# Shaping a nanobody against a pyridoxamine 5'-phosphate oxidase family protein

The surface this nanobody covers is a largely hydrophobic loop, with a tryptophan near one end, and the edge of a neighbouring strand. It belongs to a pyridoxamine 5'-phosphate oxidase family protein from Actinomycetes. Every structure and outcome here is a model's prediction, untested by experiment.

Target sequence: MDTLDDERDALALGEAECLRLLDTAAIGRIAFTEGALPAVQPVTFVRDDREIYVPTHRGSAVAAASRGAVVAFEVDQVDVDTRTGWNVTVVGPSRLITDPAEVCRLDGLGIGPWVPSGAHCYVGVQVRLVRGRRIGPRPATTAGAPGLSSAGAGLPS

Starting nanobody, numbered sequentially along the chain: QVQLQESGGGLVQPGGSLRLSCIASGRTSGVFQMGWFRQVPGKERTFVSGIFLLIDNTYYVNSVKGRFTISRDRAKNTVYLQMNSLKPEDTAVYYCAAREPRSTDDYWGQGTQVTVSS

In silico complex, binder last:
């Protein structure tokens, strides 16, 4: 844990950039507890101010797990060819949003169904803790040539 | 801009089947939902079925549940409506629709006629 903190600091993203990156994506993953076990589900979302909204229905596992519990929400973009990209993780309290006026307002953000069922609702996740990182190789520390600055930097590939 | 092209309409007898297709083209990467509506002359266009493209979650108006199935082929950017056990009441022009996040304006195709008669 301690040795990785220096590398994480070099690749860490500030909160404002994390929120900006969240807004460039339409798909994320919500992590929650289901029956005392961790679960992860891909979801459509939109962020509005300090809350992330996920369309769902009352019978879903996400809805059942999101009634005040702290959850995690993650978005990433990774280019598998270059092995570069970023990820952003939000941790915060969840809530189930069933109030019709609030649901109607959230439908106006354009992520809801054309004809909502009586079970249609949202999960909200407060943006309480935000962490983001760049993904990819650390830049070389030598002028102009990879592998000149440290013992491991010359590995043939 | 998203463009939608329907096909597969026609004339069938009651109890018959048709499969409608809707090909999406243009800037489709932001589209999160597609679906089908239908319109009888002199009446408003009404919802039939929708599919959320992330995990293919589907939903239907009650009058078609069990008879119609919406599906899609990601590789072809195509959404299908399989219509079985057709009734004269299903006669309408069927329109494909697509929706993007934060947009209040849906995209629409030109429509394809379905006629169910003896």
């Amino acid at each position: 844990m301690d040795t990785l903190d220096d590398e994480r600091d070099a690749l860490a993203l500030g909160e404002a950039e994390c929120l900006r990156l969240l807004d460039t994506a339409a798909i994320g993953r919500i992590a929650f507890t289901e029956g005392a076990l961790p679960a992860v589900q891909p979801v459509t979302f939109v962020r509005d101010d300090r809350e992330i909204y996920v369309p769902t229905h009352r019978g879903s596992a996400v809805a059942a797990a999101s009634r005040g519990a702290v959850v995690a929400f993650e978005v990433d973009q990774v280019d598998v060819d270059t092995r570069t990209g970023w990820n952003v993780t939000v941790v915060g309290p969840s809530r189930l949003i069933t109030d019709p006026a609030e649901v109607c307002r959230l439908d106006g953000l354009g992520i809801g169904p054309w004809v909502p069922s009586g079970a249609h609702c949202y999960v909200g996740v407060q943006v309480r803790l935000v962490r983001g990182r760049r993904i990819g190789p650390r830049p070389a520390t030598t002028a102009g040539a990879p592998g000149l600055s440290s013992a491991g930097a010359g590995l043939p590939s | 801009q998203v463009q939608l092209q329907e096909s597969g309409g026609g004339l069938v007898q009651p109890g018959g089947s048709l499969r409608l297709s809707c090909i999406a083209s243009g800037r489709t990467s932001g589209v999160f939902q597609m679906g089908w509506f239908r319109q009888v002359p002199g009446k408003e266009r009404t919802f039939v079925s929708g599919i959320f493209l992330l995990i293919d979650n589907t939903y239907y108006v009650n009058s078609v549940k069990g008879r119609f199935t919406i599906s899609r082929d990601r590789a072809k950017n195509t959404v299908y409506l399989q219509m079985n056990s057709l009734k004269p009441e299903d006669t309408a022009v069927y329109y494909c629709a697509a929706r993007e996040p934060r947009s209040t304006d849906d995209y629409w195709g030109q429509g394809t006629q379905v006629t169910v008669s003896s």

The binder's Gln33, Phe37, Phe47, Ala97, Arg99 and Asp106 surround target Trp114, while its Phe52 and Tyr59 rest on target Pro113. Each round alters the current lead, the best design so far.

## Ser103Thr

Is the nanobody a worse binder after Ser103Thr? No, it is predicted to bind better, and it becomes the current lead.

This CDR3 position only grazes target Gly110, whether as serine or threonine, so contacts do not explain the gain. The branched threonine might steady the binder's loop.

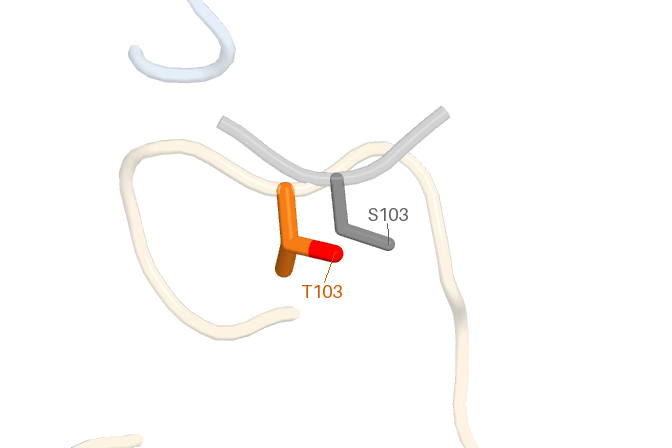
Ser103Thr, with no target residue near enough to draw; close-ups show old side chains in gray, new ones in orange and target residues in blue. Each close-up shows one of several predicted models, with close polar atoms joined by dashes; the text counts only contacts that most of the models share.

## Gly30Arg + Phe32Leu

What would you anticipate from Gly30Arg + Phe32Leu in CDR1? Essentially no change in predicted binding, so neither swap is kept.

Gly30 has no stable contact, whereas arginine hydrogen-bonds to the backbone of target Thr24. Leu32 keeps the phenylalanine's packing against target Thr44 and Ile111, and trades Gly110 for Ala26.

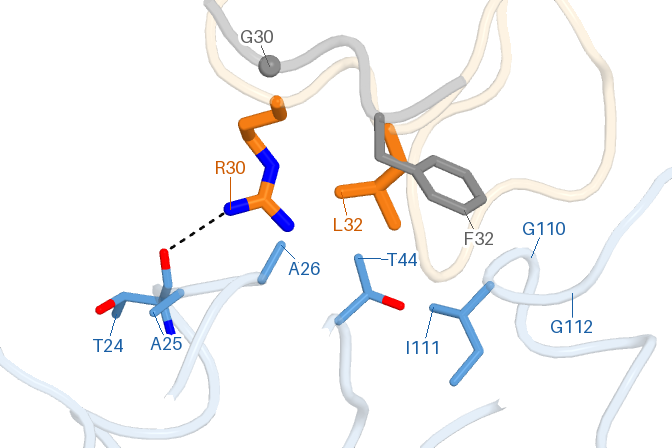
Gly30Arg + Phe32Leu near target Thr24, Ala26, Thr44 and Ile111.

## Tyr59Met + Ala97Met

Would you expect Tyr59Met + Ala97Met to destabilise the complex? Yes, the predicted loss is large, and the pair is dropped.

In the current lead, CDR2's Tyr59 lies against target Pro113 and hydrogen-bonds to the Trp114 backbone, while CDR3's Ala97 touches Trp114. The variant cannot be placed reliably. Methionine lacks tyrosine's ring and hydroxyl and is much bulkier than alanine, so either swap could be responsible.

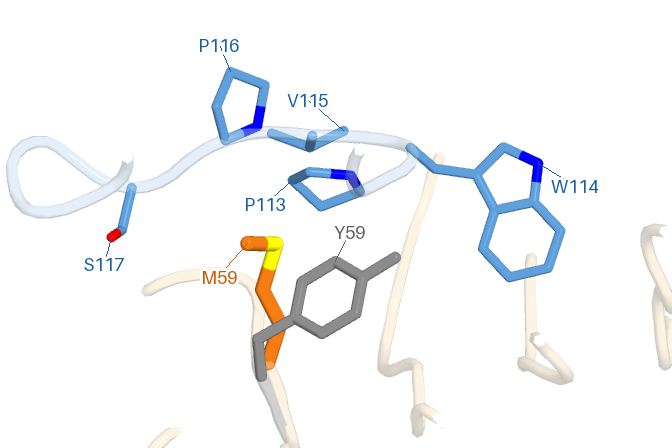
Tyr59Met, laid onto the earlier design's pose, beside target Pro113, Trp114 and Val115.

## Gly30Arg

Would Gly30Arg alone hurt how the binder sticks? No, it likely has no real effect, and the current lead stands.

Arginine again reaches the backbone of target Thr24 from a previously unengaged position. A hydrogen bond at the rim competes with water and restrains a flexible side chain, which may cancel its benefit.

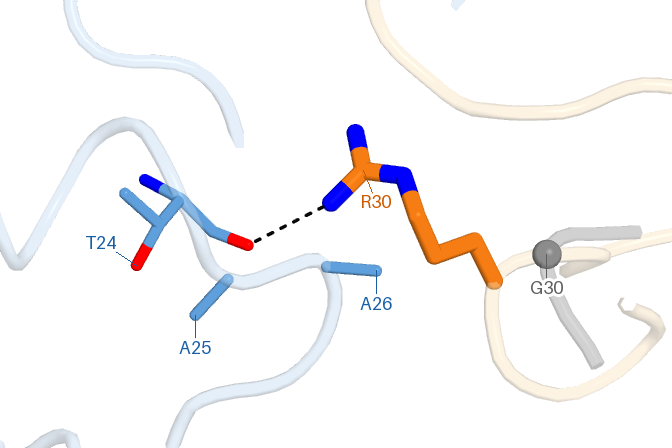
Gly30Arg beside target Thr24, Ala25 and Ala26.

## Leu54Ile

If Leu54Ile were made, would binding suffer? No, it is predicted to hold steady, and leucine stays.

This CDR2 residue covers a hydrophobic patch of target Ile27, Pro42 and Val43. Isoleucine keeps those contacts and adds Thr44. The patch seems to accept either branching pattern.

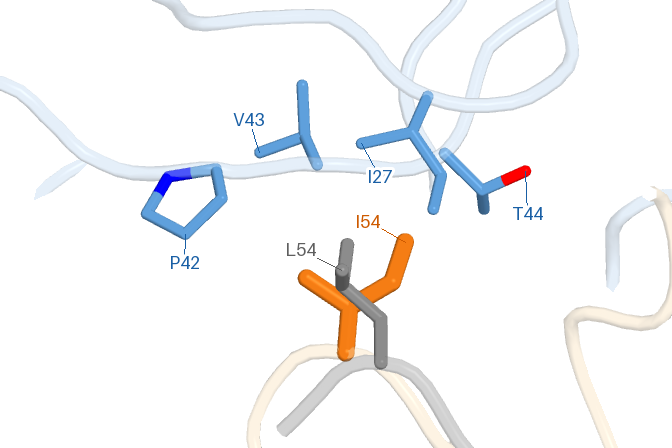
Leu54Ile against target Ile27, Pro42, Val43 and Thr44.

## Thr103Tyr

Does Thr103Tyr make a poorer binder? Yes, predicted binding is worse, so threonine remains.

Threonine brushes target Gly110, and the much larger tyrosine merely brushes Leu109 as well. Contacts offer little explanation, though the ring finds nowhere to settle and may suit the binder's loop less well.

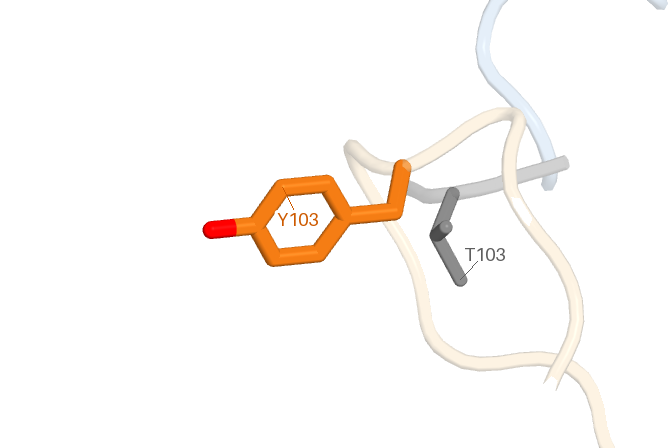
Thr103Tyr, with no target residue close enough to be drawn.

## Tyr59Lys

What outcome would you anticipate from Tyr59Lys? A steep decline in predicted binding, and the swap is discarded.

Tyrosine's packing on target Pro113 and its hydrogen bond to the Trp114 backbone both vanish. Lysine only skims target Val115, Pro116 and Ser117. The binder shifts, and its Gln33 loses a hydrogen bond to target Gly112. Aromatic rings stack well on proline, and a flexible, charged chain is probably a poor substitute.

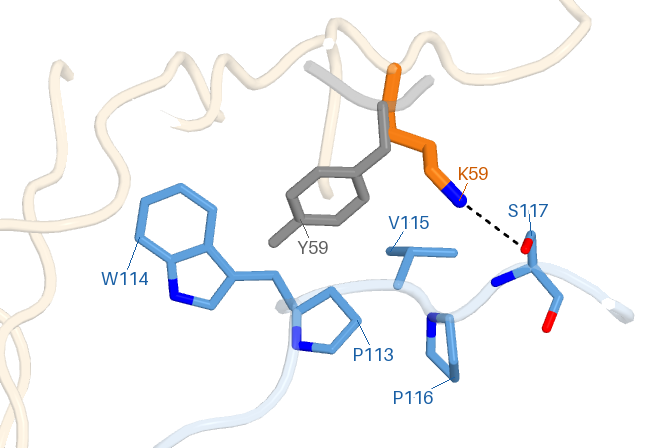
Tyr59Lys beside the target stretch from Pro113 to Ser117.

## Gly35Leu

Is Gly35Leu likely to destabilise the complex? Yes, severely in the prediction, so glycine stays.

Gly35, in CDR1, just touches target Trp114. With leucine there, no dependable binding arrangement emerges. A plausible reading is that glycine's lack of a side chain leaves room for the tryptophan, and leucine fills it.

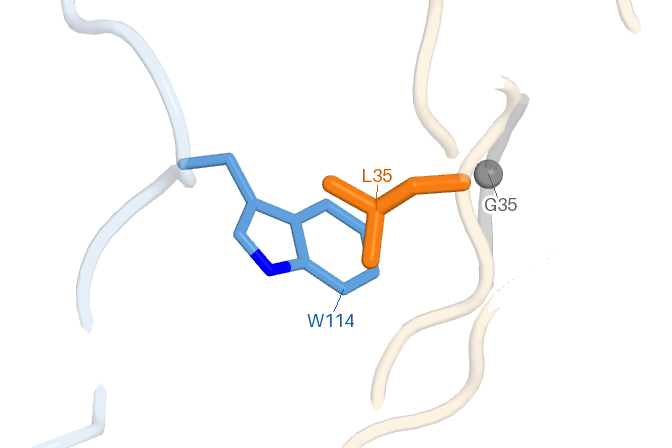
Gly35Leu, laid onto the earlier design's pose, beside target Trp114.

## Gly35Ala

Would Gly35Ala hurt the binder's grip? Yes, it is predicted to hurt, though less than leucine, and it is not kept.

Alanine turns glycine's faint touch into direct packing on target Trp114. Closer contact need not help: the penalty grows with side-chain size, suggesting that even a methyl group crowds this pocket.

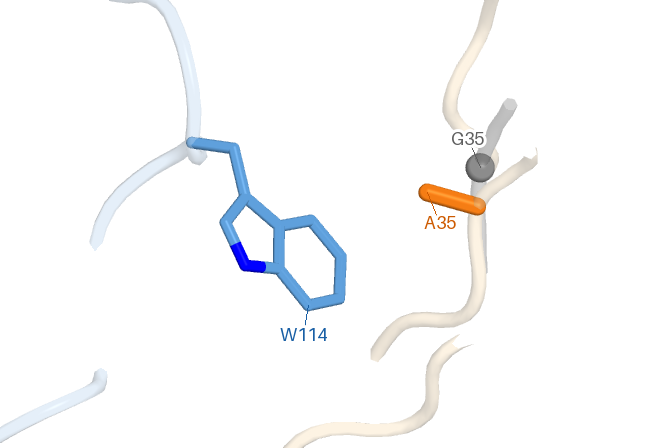
Gly35Ala against target Trp114.

## Arg99Lys

Would binding suffer with Arg99Lys? No, it should hold steady, and the current lead keeps arginine.

Both side chains lie against target Trp114 from CDR3. Each has a long hydrocarbon stem and a positive tip, features that suit an aromatic ring and may explain why they are interchangeable here.

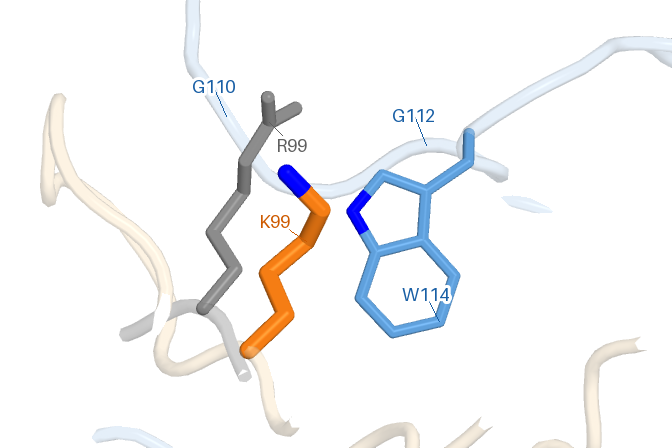
Arg99Lys near target Gly110, Gly112 and Trp114.

## Phe52Ile + Tyr59Val

Is the nanobody a weaker binder after Phe52Ile + Tyr59Val? Yes, it is predicted to bind worse, so both CDR2 rings stay.

Phe52 covers target Gly112 and Pro113, but isoleucine makes no lasting contact. Val59 gives up tyrosine's packing and hydrogen bond and only grazes target Val115. The binder's Gln33 gains a hydrogen bond to the Trp114 backbone, apparently too little compensation. The shorter side chains probably leave the proline uncovered, though their separate costs are unknown.

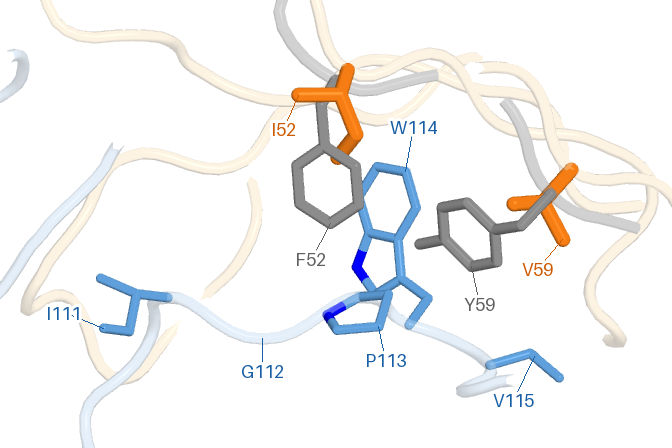
Phe52Ile + Tyr59Val around target Gly112, Pro113, Trp114 and Val115.

## Arg99Ile

If you tried Arg99Ile, what would you expect? A large decline in predicted binding, and the swap is rejected.

Isoleucine still touches target Trp114, as arginine does. Elsewhere, binder Phe32 loses target Gly110 and binder Arg102 loses target Val46, while CDR2 picks up new contacts. Since lysine is tolerated, this position probably needs length, positive charge or both.

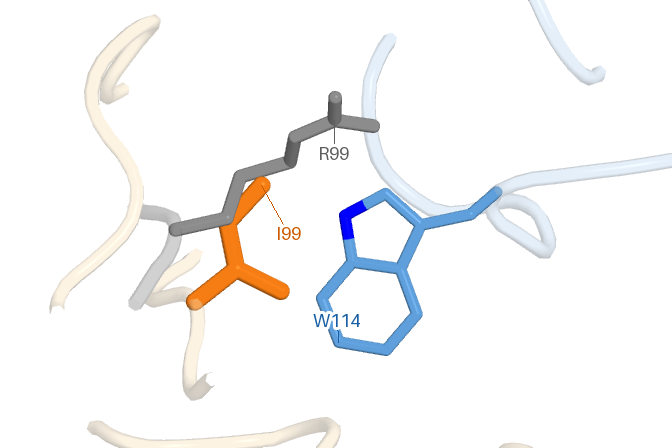
Arg99Ile beside target Trp114.

## Phe32Leu + Pro101Thr

Would you expect Phe32Leu + Pro101Thr to destabilise the complex? No, it is likely stabilised, and this variant becomes the current lead.

Leu32 stays against target Thr44 and Ile111 but releases Gly110. In CDR3, Thr101 lightly touches target Ala26, Gly110 and Ile111, as proline does, and adds Thr44. The two may fit this shared patch better together, but the contacts do not single out a cause.

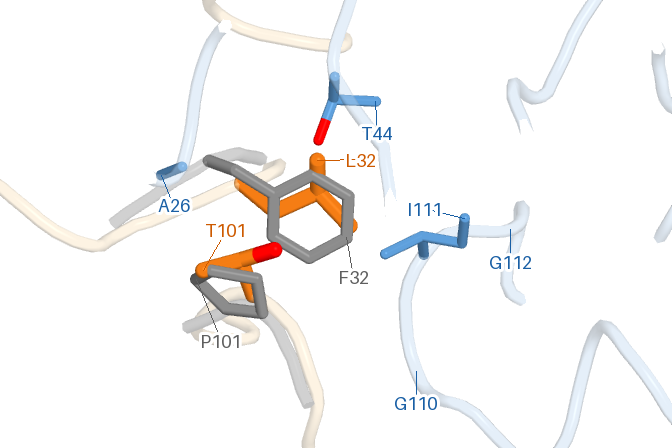
Phe32Leu + Pro101Thr near target Ala26, Thr44, Gly110 and Ile111.

## Ile55Asp

Would Ile55Asp hurt how the binder sticks? No, it should help, and it joins the current lead.

Neither residue holds a consistent target contact from this CDR2 position, but nearby binder Asn57 now packs against target His57. The benefit may be indirect: aspartate suits a water-exposed turn better than isoleucine and could adjust the loop.

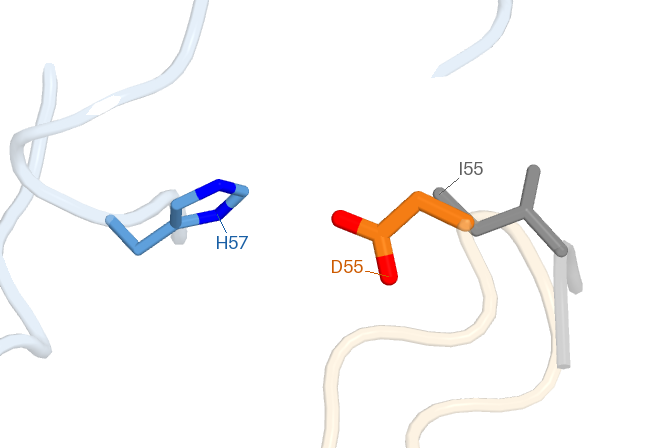
Ile55Asp near target His57.

## Thr101Pro

If Thr101Pro were made, would binding suffer? No, it is predicted to hold steady, so threonine is retained.

Both residues skim target Ala26, Thr44, Gly110 and Ile111. With proline restored, binder Leu32 trades target Thr44 and Ile111 for Ile27. Threonine therefore seems dispensable here. That hints at Leu32 as the source of the earlier gain, although it brought no improvement alongside Arg30.

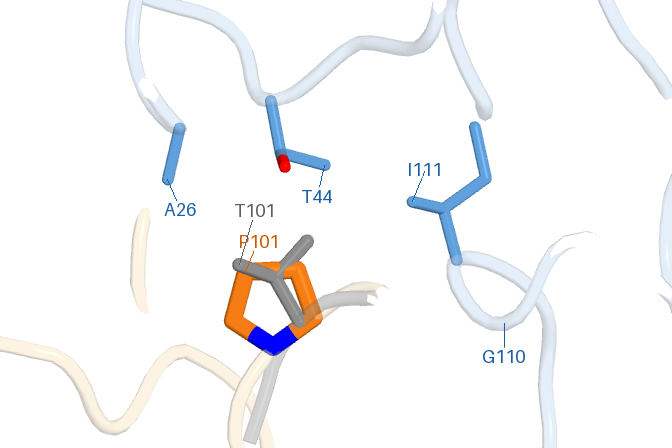
Thr101Pro beside target Ala26, Thr44, Gly110 and Ile111.

## The resulting design and its target

The best design carries Phe32Leu + Ile55Asp + Pro101Thr + Ser103Thr. It is predicted to bind far better than the starting nanobody, with a confidently modelled interface.

Final sequence: QVQLQESGGGLVQPGGSLRLSCIASGRTSGVLQMGWFRQVPGKERTFVSGIFLLDDNTYYVNSVKGRFTISRDRAKNTVYLQMNSLKPEDTAVYYCAARETRTTDDYWGQGTQVTVSS

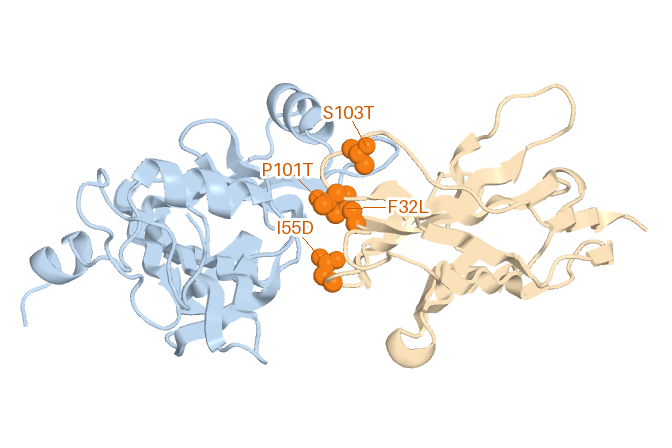
The final complex, with the target pale blue, the binder pale orange and side chains that differ from the start as orange spheres.

The predictions favor a roomy pocket for target Trp114, lined by binder Phe37, Phe47 and Ala97, with glycine at 35 and arginine or lysine at 99. Binder Gln33 and Asp106 add hydrogen bonds to target Gly112 and Trp114, and aromatic Phe52 and Tyr59 cover target Pro113. Binder Arg102, never varied, hydrogen-bonds to the target backbone at Asp23, Ala25, Phe45 and Gly110.

Around this core, the predictions favor leucine or isoleucine at binder position 54, leucine at 32 with threonine or proline at 101, aspartate at 55 and threonine at 103. They argue against adding a side chain at 35, replacing the tyrosine at 59, putting isoleucine at 99 or placing a bulky ring at 103.